# Changing a minibinder against a Bacteroidales protein

The target is a predicted metal-binding, possibly nucleic acid-binding protein from Bacteroidales, or one domain of it.

Target sequence: MNCKIGIRGLSNGEHPFHFKVDGSFFEAYESDTVSDAELDINVLITKEPGRMSLDLGITGDVTVKCDRCLADLKIPVDIQVPFSVMFSSYAEDAEEGVSDEVILLDGSSSEIDLGQIIYDYVNLSLPIKKVHPDGECDPEMMEKLKDILK

Starting binder: GGSFMSFDEFVIELEEYLYENLGISESIVEELLEKNTTIKEIIDFLIKNGVSEEDIIKIFPSMVRRYIRYKLKKRR

Modelled complex:
């Protein structure tokens, strides 16, 4: 799964990009938490003289194990993150009102690799306690767990 | 594996850290977990309450370090 965007030679203005991410992405990252995914990644790079921004949208769902019943649990994902894209020599000159979150690139970078960012932000967006809504856990699994815990 | 930790192991480590370093009781941690608190929300809470980034990294090692780098520190 390749979520890299070439940025060398981008004209000023808006540049949209779209990727689909599935479970193989998370398998490649050796995720112990996310076992499957159906995610749409929408990226808008806005380039201006001396400034570049990247609006990252991640929507869809991921599959994890329920912390209560251990059955599969789908969690909806809806992440919108405005990044400032900065090269290492400009990071300290960020203007007030620019996004709180930054993609920092080496001055020689010709691309932005969003793979790690997508992986991290999906994981950061998950609740710490991952459980089915009330009454939706597998009742047979719940009974088996009560027997083990006696 | 990546940064995998069982839910129970994570809760134990989080509760121990918060109690020892911030005096935050287990009941407060349990309340946060019942409110579907995300990993990002916990990290942001710890930063707001003066926990050093170095200490936060000890609880959430690889992903937290990257998240801290994504944040523009000079704006806070």
């Amino acid at each position: 799964m390749n979520c890299k965007i070439g940025i060398r030679g981008l004209s000023n203005g808006e540049h949209p990009f779209h990727f689909k991410v599935d479970g193989s992405f998370f398998e490649a990252y050796e995720s112990d938490t996310v076992s499957d995914a159906e995610l749409d990644i929408n990226v808008l790079i806005t380039k201006e003289p001396g400034r570049m921004s990247l609006d990252l949208g991640i929507t869809g769902d991921v599959t994890v194990k329920c912390d209560r019943c251990l059955a599969d649990l789908k969690i909806p994902v809806d992440i919108q993150v405005p990044f400032s894209v900065m090269f290492s020599s400009y990071a300290e000159d960020a203007e007030e009102g620019v996004s709180d979150e930054v993609i920092l690139l080496d001055g020689s970078s010709s691309e932005i690799d969003l793979g790690q960012i997508i992986y991290d932000y999906v994981n950061l967006s998950l609740p710490i306690k991952k459980v089915h809504p009330d009454g939706e856990c597998d009742p047979e699994m719940m009974e088996k767990l009560k027997d083990i815990l006696k | 594996g990546g940064s995998f930790m069982s839910f129970d192991e994570f809760v134990i480590e989080l509760e121990e850290y918060l109690y020892e370093n911030l005096g935050i009781s287990e009941s407060i941690v349990e309340e946060l977990l019942e409110k579907n608190t995300t990993i990002k929300e916990i990290i942001d809470f710890l930063i707001k309450n003066g926990v050093s980034e170095e200490d936060i990294i000890k609880i959430f090692p690889s992903m937290v370090r990257r998240y801290i780098r994504y944040k523009l520190k000079k704006r806070r």

All structures and outcomes here are computed predictions, not measurements.

## F10L and Y70L

The binder's Phe10 rests against target Ile128. Its Tyr70, in helix 5, contacts target Ile117 and Tyr121 and hydrogen-bonds to Asp120 and the Val102 backbone. Does this mutant bind more strongly or weakly than the starting baseline?

Prediction: More weakly. Leu10 only grazes Ile128, and Leu70 makes no lasting contact. Leucine probably lacks the reach of the rings, though either change could be responsible.

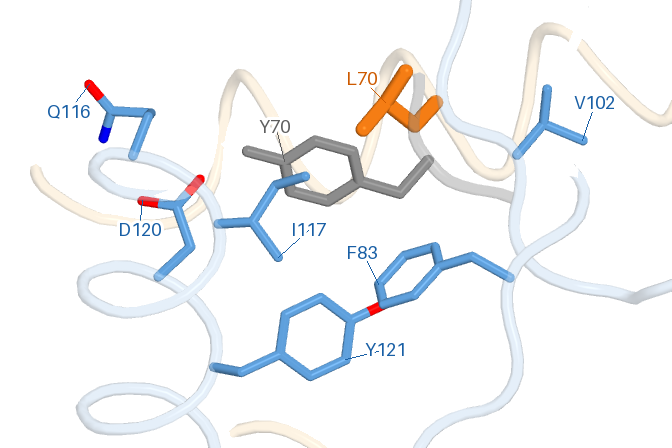
Y70L beside target Ile117, Asp120 and Tyr121, with the old side chain gray, the new one orange and target residues blue. The close-ups each come from a single predicted structure, whose polar contacts are dashed; the text counts only contacts that most of the models share.

## F7Y, T37P, K73R and K74L

Binder Phe7 touches target Asp67, Ile128 and Lys129, and Thr37, in a loop, shares a backbone hydrogen bond with Ile128. Neither lysine has a steady contact. Does binding stay the same?

Prediction: No, it increases, and all four changes enter the baseline. Pro37 keeps the bond and adds packing against Ile128, while binder Asn36 gains a bond to Lys129's backbone. Tyr7 retains Ile128 and Lys129, Leu74 brushes target Met86, and Arg73 stays free. Proline may stiffen the loop in a useful shape, but its contribution is not isolated.

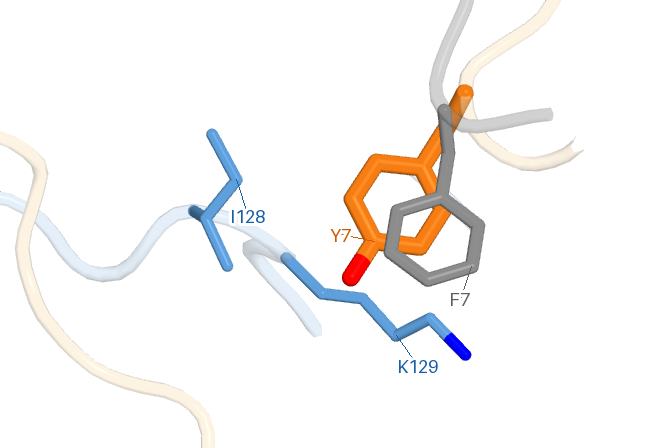
F7Y near target Ile128 and Lys129, with the old binder laid onto the new pose.

## T38V, I39V, Y67F and Y70H

Binder Thr38 lies against target Ser125 and Leu126, and Ile39 makes backbone bonds with Leu124 and Leu126. Binder Tyr67 contacts target Tyr121 and Leu124 and hydrogen-bonds to Glu101, while Tyr70 bonds to Asp120. Do these changes improve the fit?

Prediction: No, binding worsens greatly, and no reliable placement emerges. Three hydroxyl groups disappear and Ile39 shrinks, so both main contact regions are probably disturbed.

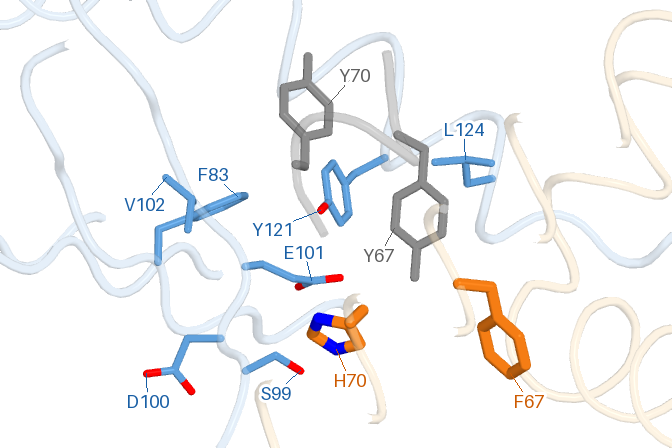
Y70H and Y67F near target Glu101, Tyr121 and Leu124, with the mutant laid onto the earlier pose.

## Y7F, N36Q, K71E and R76K

Binder Tyr7 and Asn36 both meet target Lys129, Lys71 touches target Glu101, and Arg76 is free. Is the hold on the target reduced?

Prediction: Yes, sharply, leaving the pose uncertain. Glu71 may repel Glu101, and the longer Gln36 may miss the backbone bond. Phe7 is compatible with the starting pose, so it seems an unlikely sole cause.

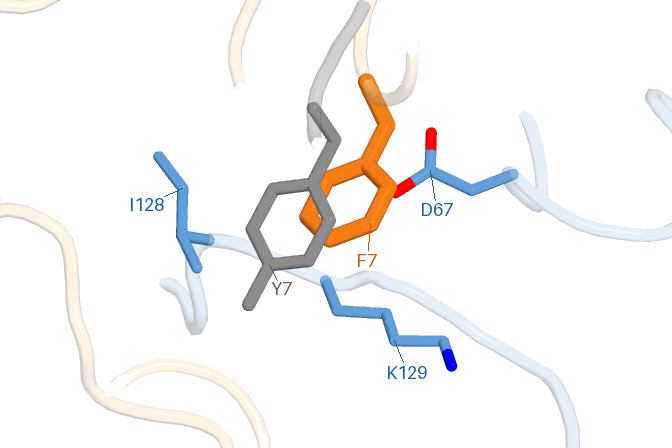
Y7F near target Asp67, Ile128 and Lys129.

## Y17F and K40E

Binder Tyr17, in helix 1, has no regular target contact. Lys40, early in helix 3, touches target Leu124 and bonds to its backbone. Is the mutant stronger or weaker than the baseline?

Prediction: Weaker. Glu40 keeps both interactions and Phe17 stays off the target, yet binder Tyr67 and Tyr70 lose their bonds to target Glu101 and Val102. The changed residues' own contacts do not explain the decline.

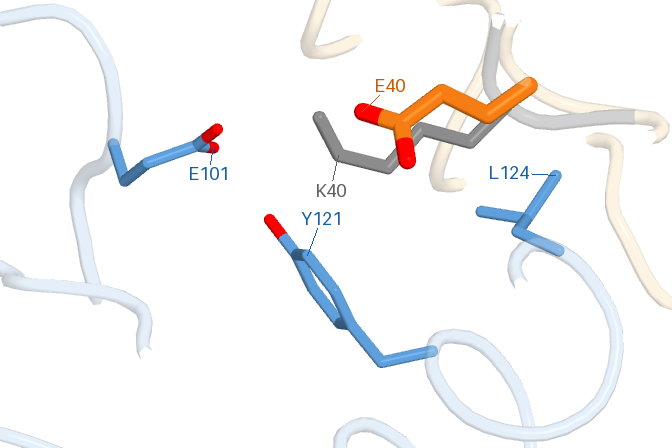
K40E near target Glu101, Tyr121 and Leu124.

## L72M and R76E

Binder Leu72 skims target Asp100 and Val102, and the terminal Arg76 has no partner. With only these differences, does binding remain the same?

Prediction: Yes, roughly, and the baseline stays. Met72 settles against Val102, binder Tyr67 loses its bond to Glu101, and Glu76 remains free. Even a charge reversal seems tolerable at this end of the chain.

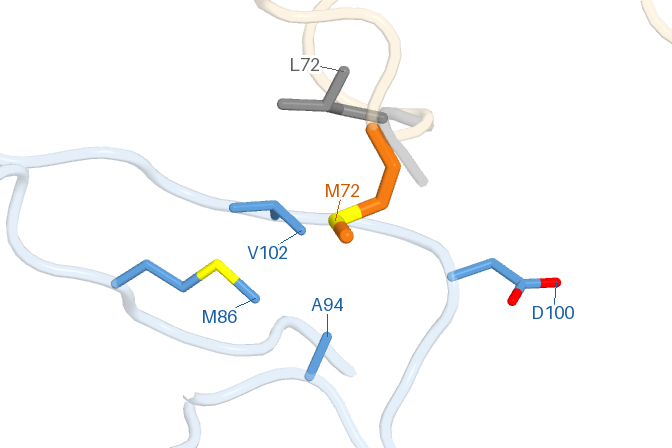
L72M near target Asp100 and Val102.

## Y7F, T38L, K40E and L74K

Binder Tyr7, Thr38 and Lys40 all meet the target between Leu124 and Lys129, while Leu74 lightly touches target Met86. Does complementarity improve?

Prediction: No, binding is much worse, with no dependable pose. Phe7 and Glu40 each appear in other docked designs, which casts suspicion on T38L without isolating it. Threonine just before a helix can cap it with its hydroxyl, and leucine cannot.

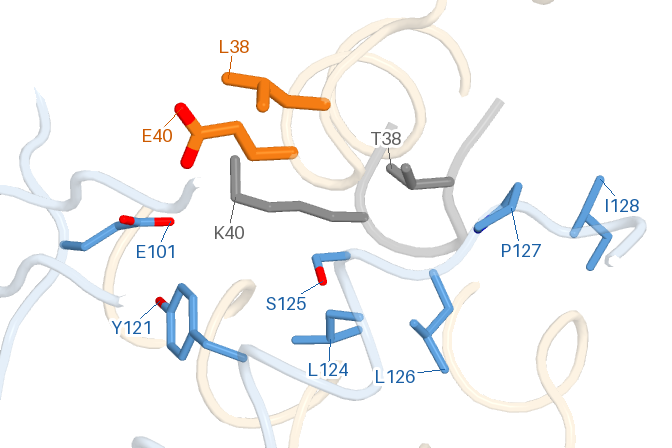
T38L and K40E near target Leu124 to Ile128, with the mutant laid onto the earlier pose.

## Y7R, I39E, K40I and Y70Q

Binder Tyr7 leans on target Ile128 and Lys129, Ile39 and Lys40 on Leu124, and Tyr70 on Ile117, Asp120 and Tyr121. Does the mutant loosen the hold?

Prediction: Yes, severely, and it cannot be placed with confidence. Charged residues at 7 and 39 probably suit the greasy isoleucine and leucine poorly, and Gln70 gives up an aromatic face.

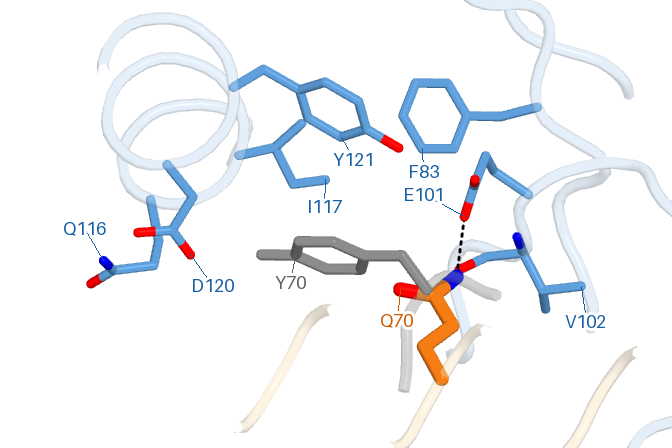
Y70Q near target Ile117, Asp120 and Tyr121.

## P37I and L74I

Binder Pro37 sits against target Ile128 and bonds to its backbone, and Leu74 grazes target Met86. Is binding stronger or weaker?

Prediction: Weaker. Ile37 keeps the bond but loses the packing, and binder Asn36 lets go of target Lys129. Ile74 finds target Val98. These losses support the idea that proline organizes the loop.

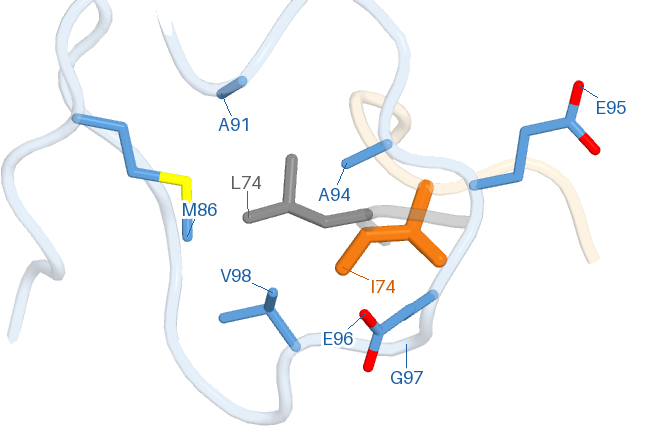
L74I near target Met86 and Val98.

## I42V and K48D

In binder helix 3, Ile42 contacts target Ile128, while Lys48 stays clear of the target. Is binding unchanged?

Prediction: Yes, approximately, so the baseline is kept. Val42 still reaches Ile128, and Asp48 has no partner. A slightly smaller hydrophobic residue appears sufficient at 42.

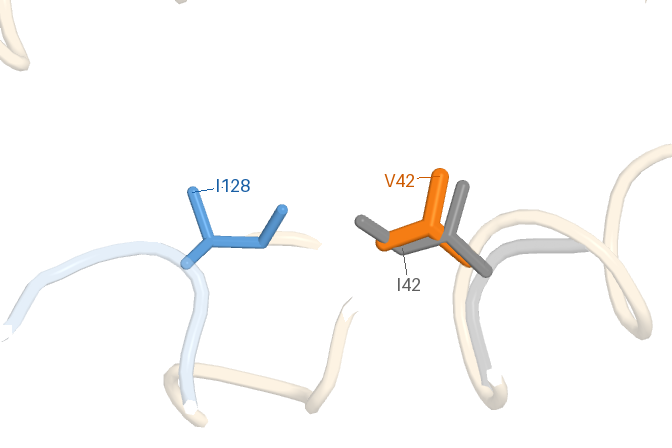
I42V beside target Ile128.

## T38H and R76N

Binder Thr38 nestles against target Ser125 and Leu126, whereas Arg76 makes no stable contact. Does this pair improve the fit?

Prediction: No, binding deteriorates greatly and the pose is unresolved. Position 76 already tolerates glutamate, so T38H is the likelier cause. Valine, leucine and histidine at 38 all accompany a lost pose, suggesting that both threonine's size and its hydroxyl matter.

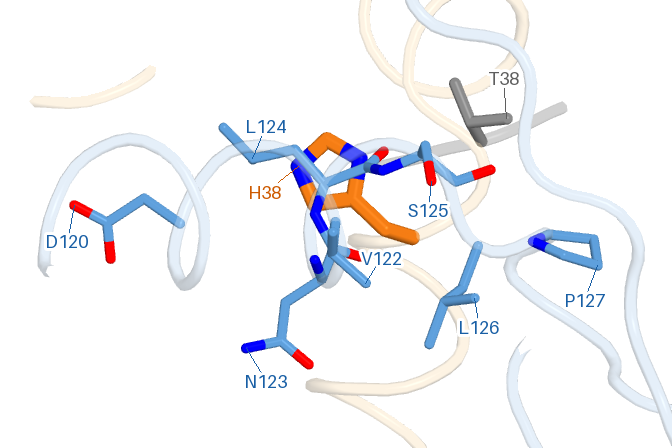
T38H near target Ser125 and Leu126, with the mutant laid onto the earlier pose.

## P37Y, K40F, I42S and Y70M

Binder Pro37 and Ile42 both contact target Ile128, Lys40 meets Leu124, and Tyr70 lies across Ile117, Asp120 and Tyr121. Is the hold reduced?

Prediction: Yes. Phe40 adds contact with target Tyr121 but loses the backbone bond to Leu124. Tyr37 keeps only its backbone bond, Ser42 scarcely reaches Ile128, and Met70 just brushes target Glu101 and Val102. Thinner packing in both regions is a plausible cause.

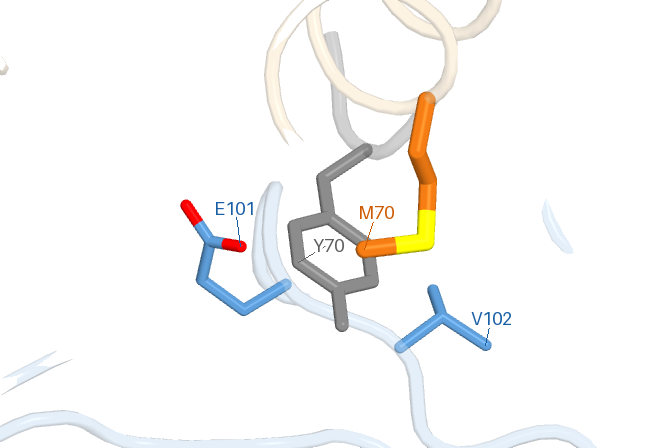
Y70M near target Glu101 and Val102, with the old binder laid onto the new pose.

## Y7I, R66M, Y70L and R76A

Binder Arg66 forms a salt bridge with target Asp120, which Tyr70 also bonds to. Tyr7 covers target Ile128 and Lys129, and Arg76 is free. Is the mutant stronger or weaker?

Prediction: Far weaker, and the binder moves. Met66 touches Asp120 but cannot pair with its charge, Leu70 hardly reaches Tyr121, Ile7 contacts only target Asp67, and Ala76 stays free. Losing two rings and a salt bridge together probably costs too much.

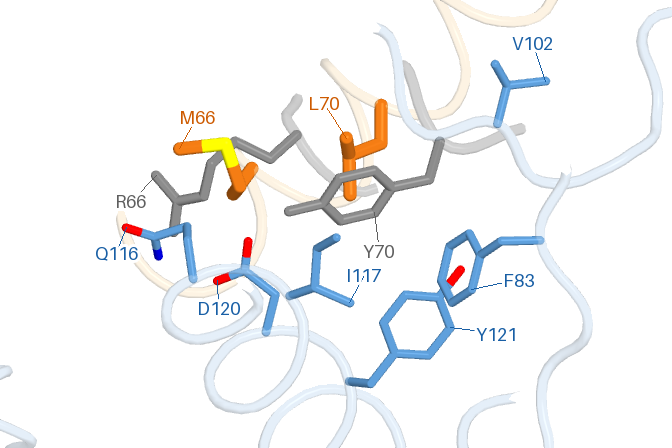
Y70L and R66M near target Gln116, Asp120 and Tyr121.

## I43F and R69A

Binder Ile43 is in faint contact with target Leu124, and Arg69 has no steady partner. Does binding stay the same?

Prediction: No, it decreases. Neither new residue engages the target, but the pose shifts and binder Arg66 loses its salt bridge to Asp120. The effect is probably indirect, perhaps through a bulky Phe43 disturbing the binder's own packing.

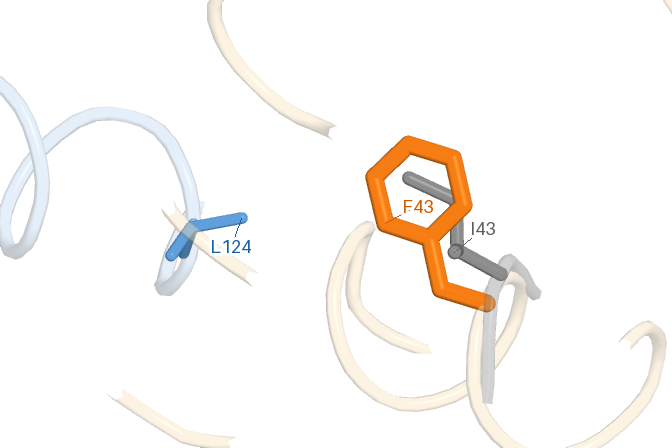
I43F near target Leu124, with the old binder laid onto the new pose.

## M63A and Y70F

Binder Met63 touches target Asn123, and Tyr70 bonds to target Asp120 and the Val102 backbone. Does complementarity improve?

Prediction: No, binding is about unchanged, and the baseline remains. Ala63 still meets Asn123. In a shifted pose, Phe70 rests on target Glu101 and Val102, and the Arg66 salt bridge is gone. The ring at 70 may matter more than its hydroxyl.

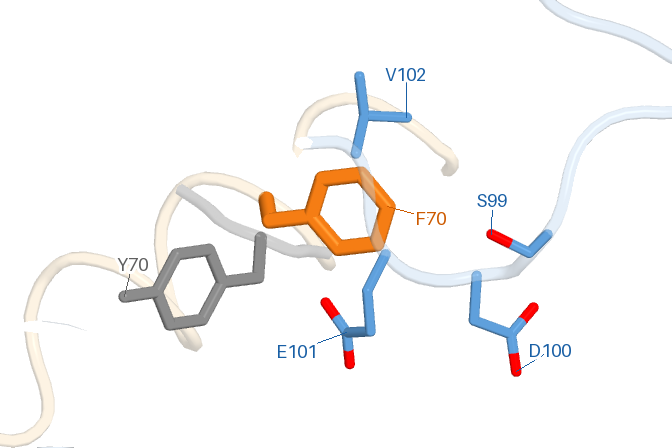
Y70F near target Glu101 and Val102, with the old binder laid onto the new pose.

## K40E and I68V

Binder Lys40 touches target Leu124 and bonds to its backbone, while Ile68, in helix 5, has no lasting target contact. Do these changes weaken the hold?

Prediction: No, it becomes firmer, and the mutant becomes the baseline. Glu40 keeps the same interactions and Val68 stays off the target, but the pose shifts. Binder Gly2 now bonds to target Asp32, Met63 reaches Tyr119, and Tyr70 bonds to Ser99's backbone, while Arg66 leaves Asp120. Since K40E fares worse alongside Y17F, the gain may depend on Val68 letting helix 5 settle differently.

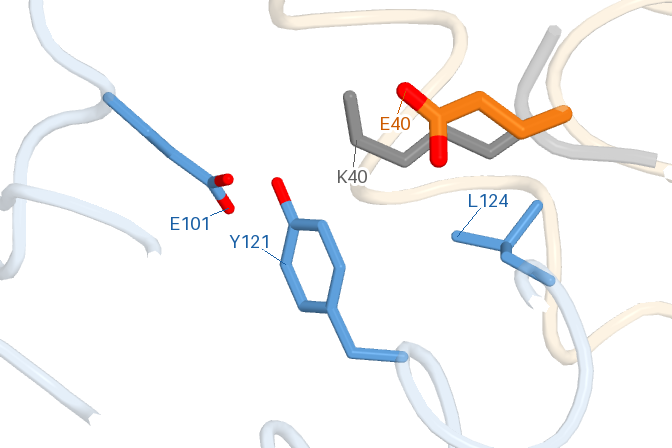
K40E near target Glu101, Tyr121 and Leu124.

## What the target wants from a binder

The best design carries F7Y, T37P, K40E, I68V, K73R and K74L, and is predicted to bind far better than the start.

Final binder: GGSFMSYDEFVIELEEYLYENLGISESIVEELLEKNPTIEEIIDFLIKNGVSEEDIIKIFPSMVRRYVRYKLRLRR

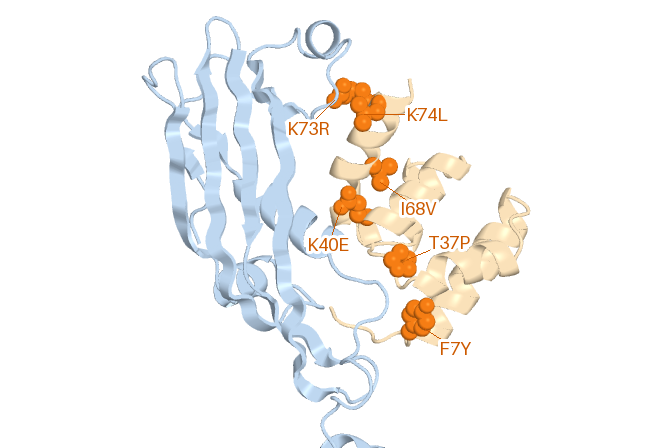
The final complex, with the target pale blue, the binder pale orange and the changed side chains as orange spheres.

The predictions favor backbone pairing of binder positions 37, 39 and 40 with target Ile128, Leu126 and Leu124. They favor proline at 37, threonine at 38 and isoleucine at 39, with Asn36 reaching target Lys129. Target Ile128 is best surrounded by aromatic residues at 7 and 10 and isoleucine or valine at 42.

In helix 5, they favor Tyr67 against target Tyr121 and Leu124, and tyrosine or phenylalanine at 70. In the final pose, Tyr70 lies along target Ser99 to Glu101, Arg66 touches Glu101 and Ile117, and Arg73 forms a salt bridge with Glu95, so positive charge appears to suit this acidic region.

The predictions argue against replacing Thr38, giving up the rings at 7, 10 or 70, and putting charge at 39. Because every mutant combines changes, these preferences remain inferences about individual positions.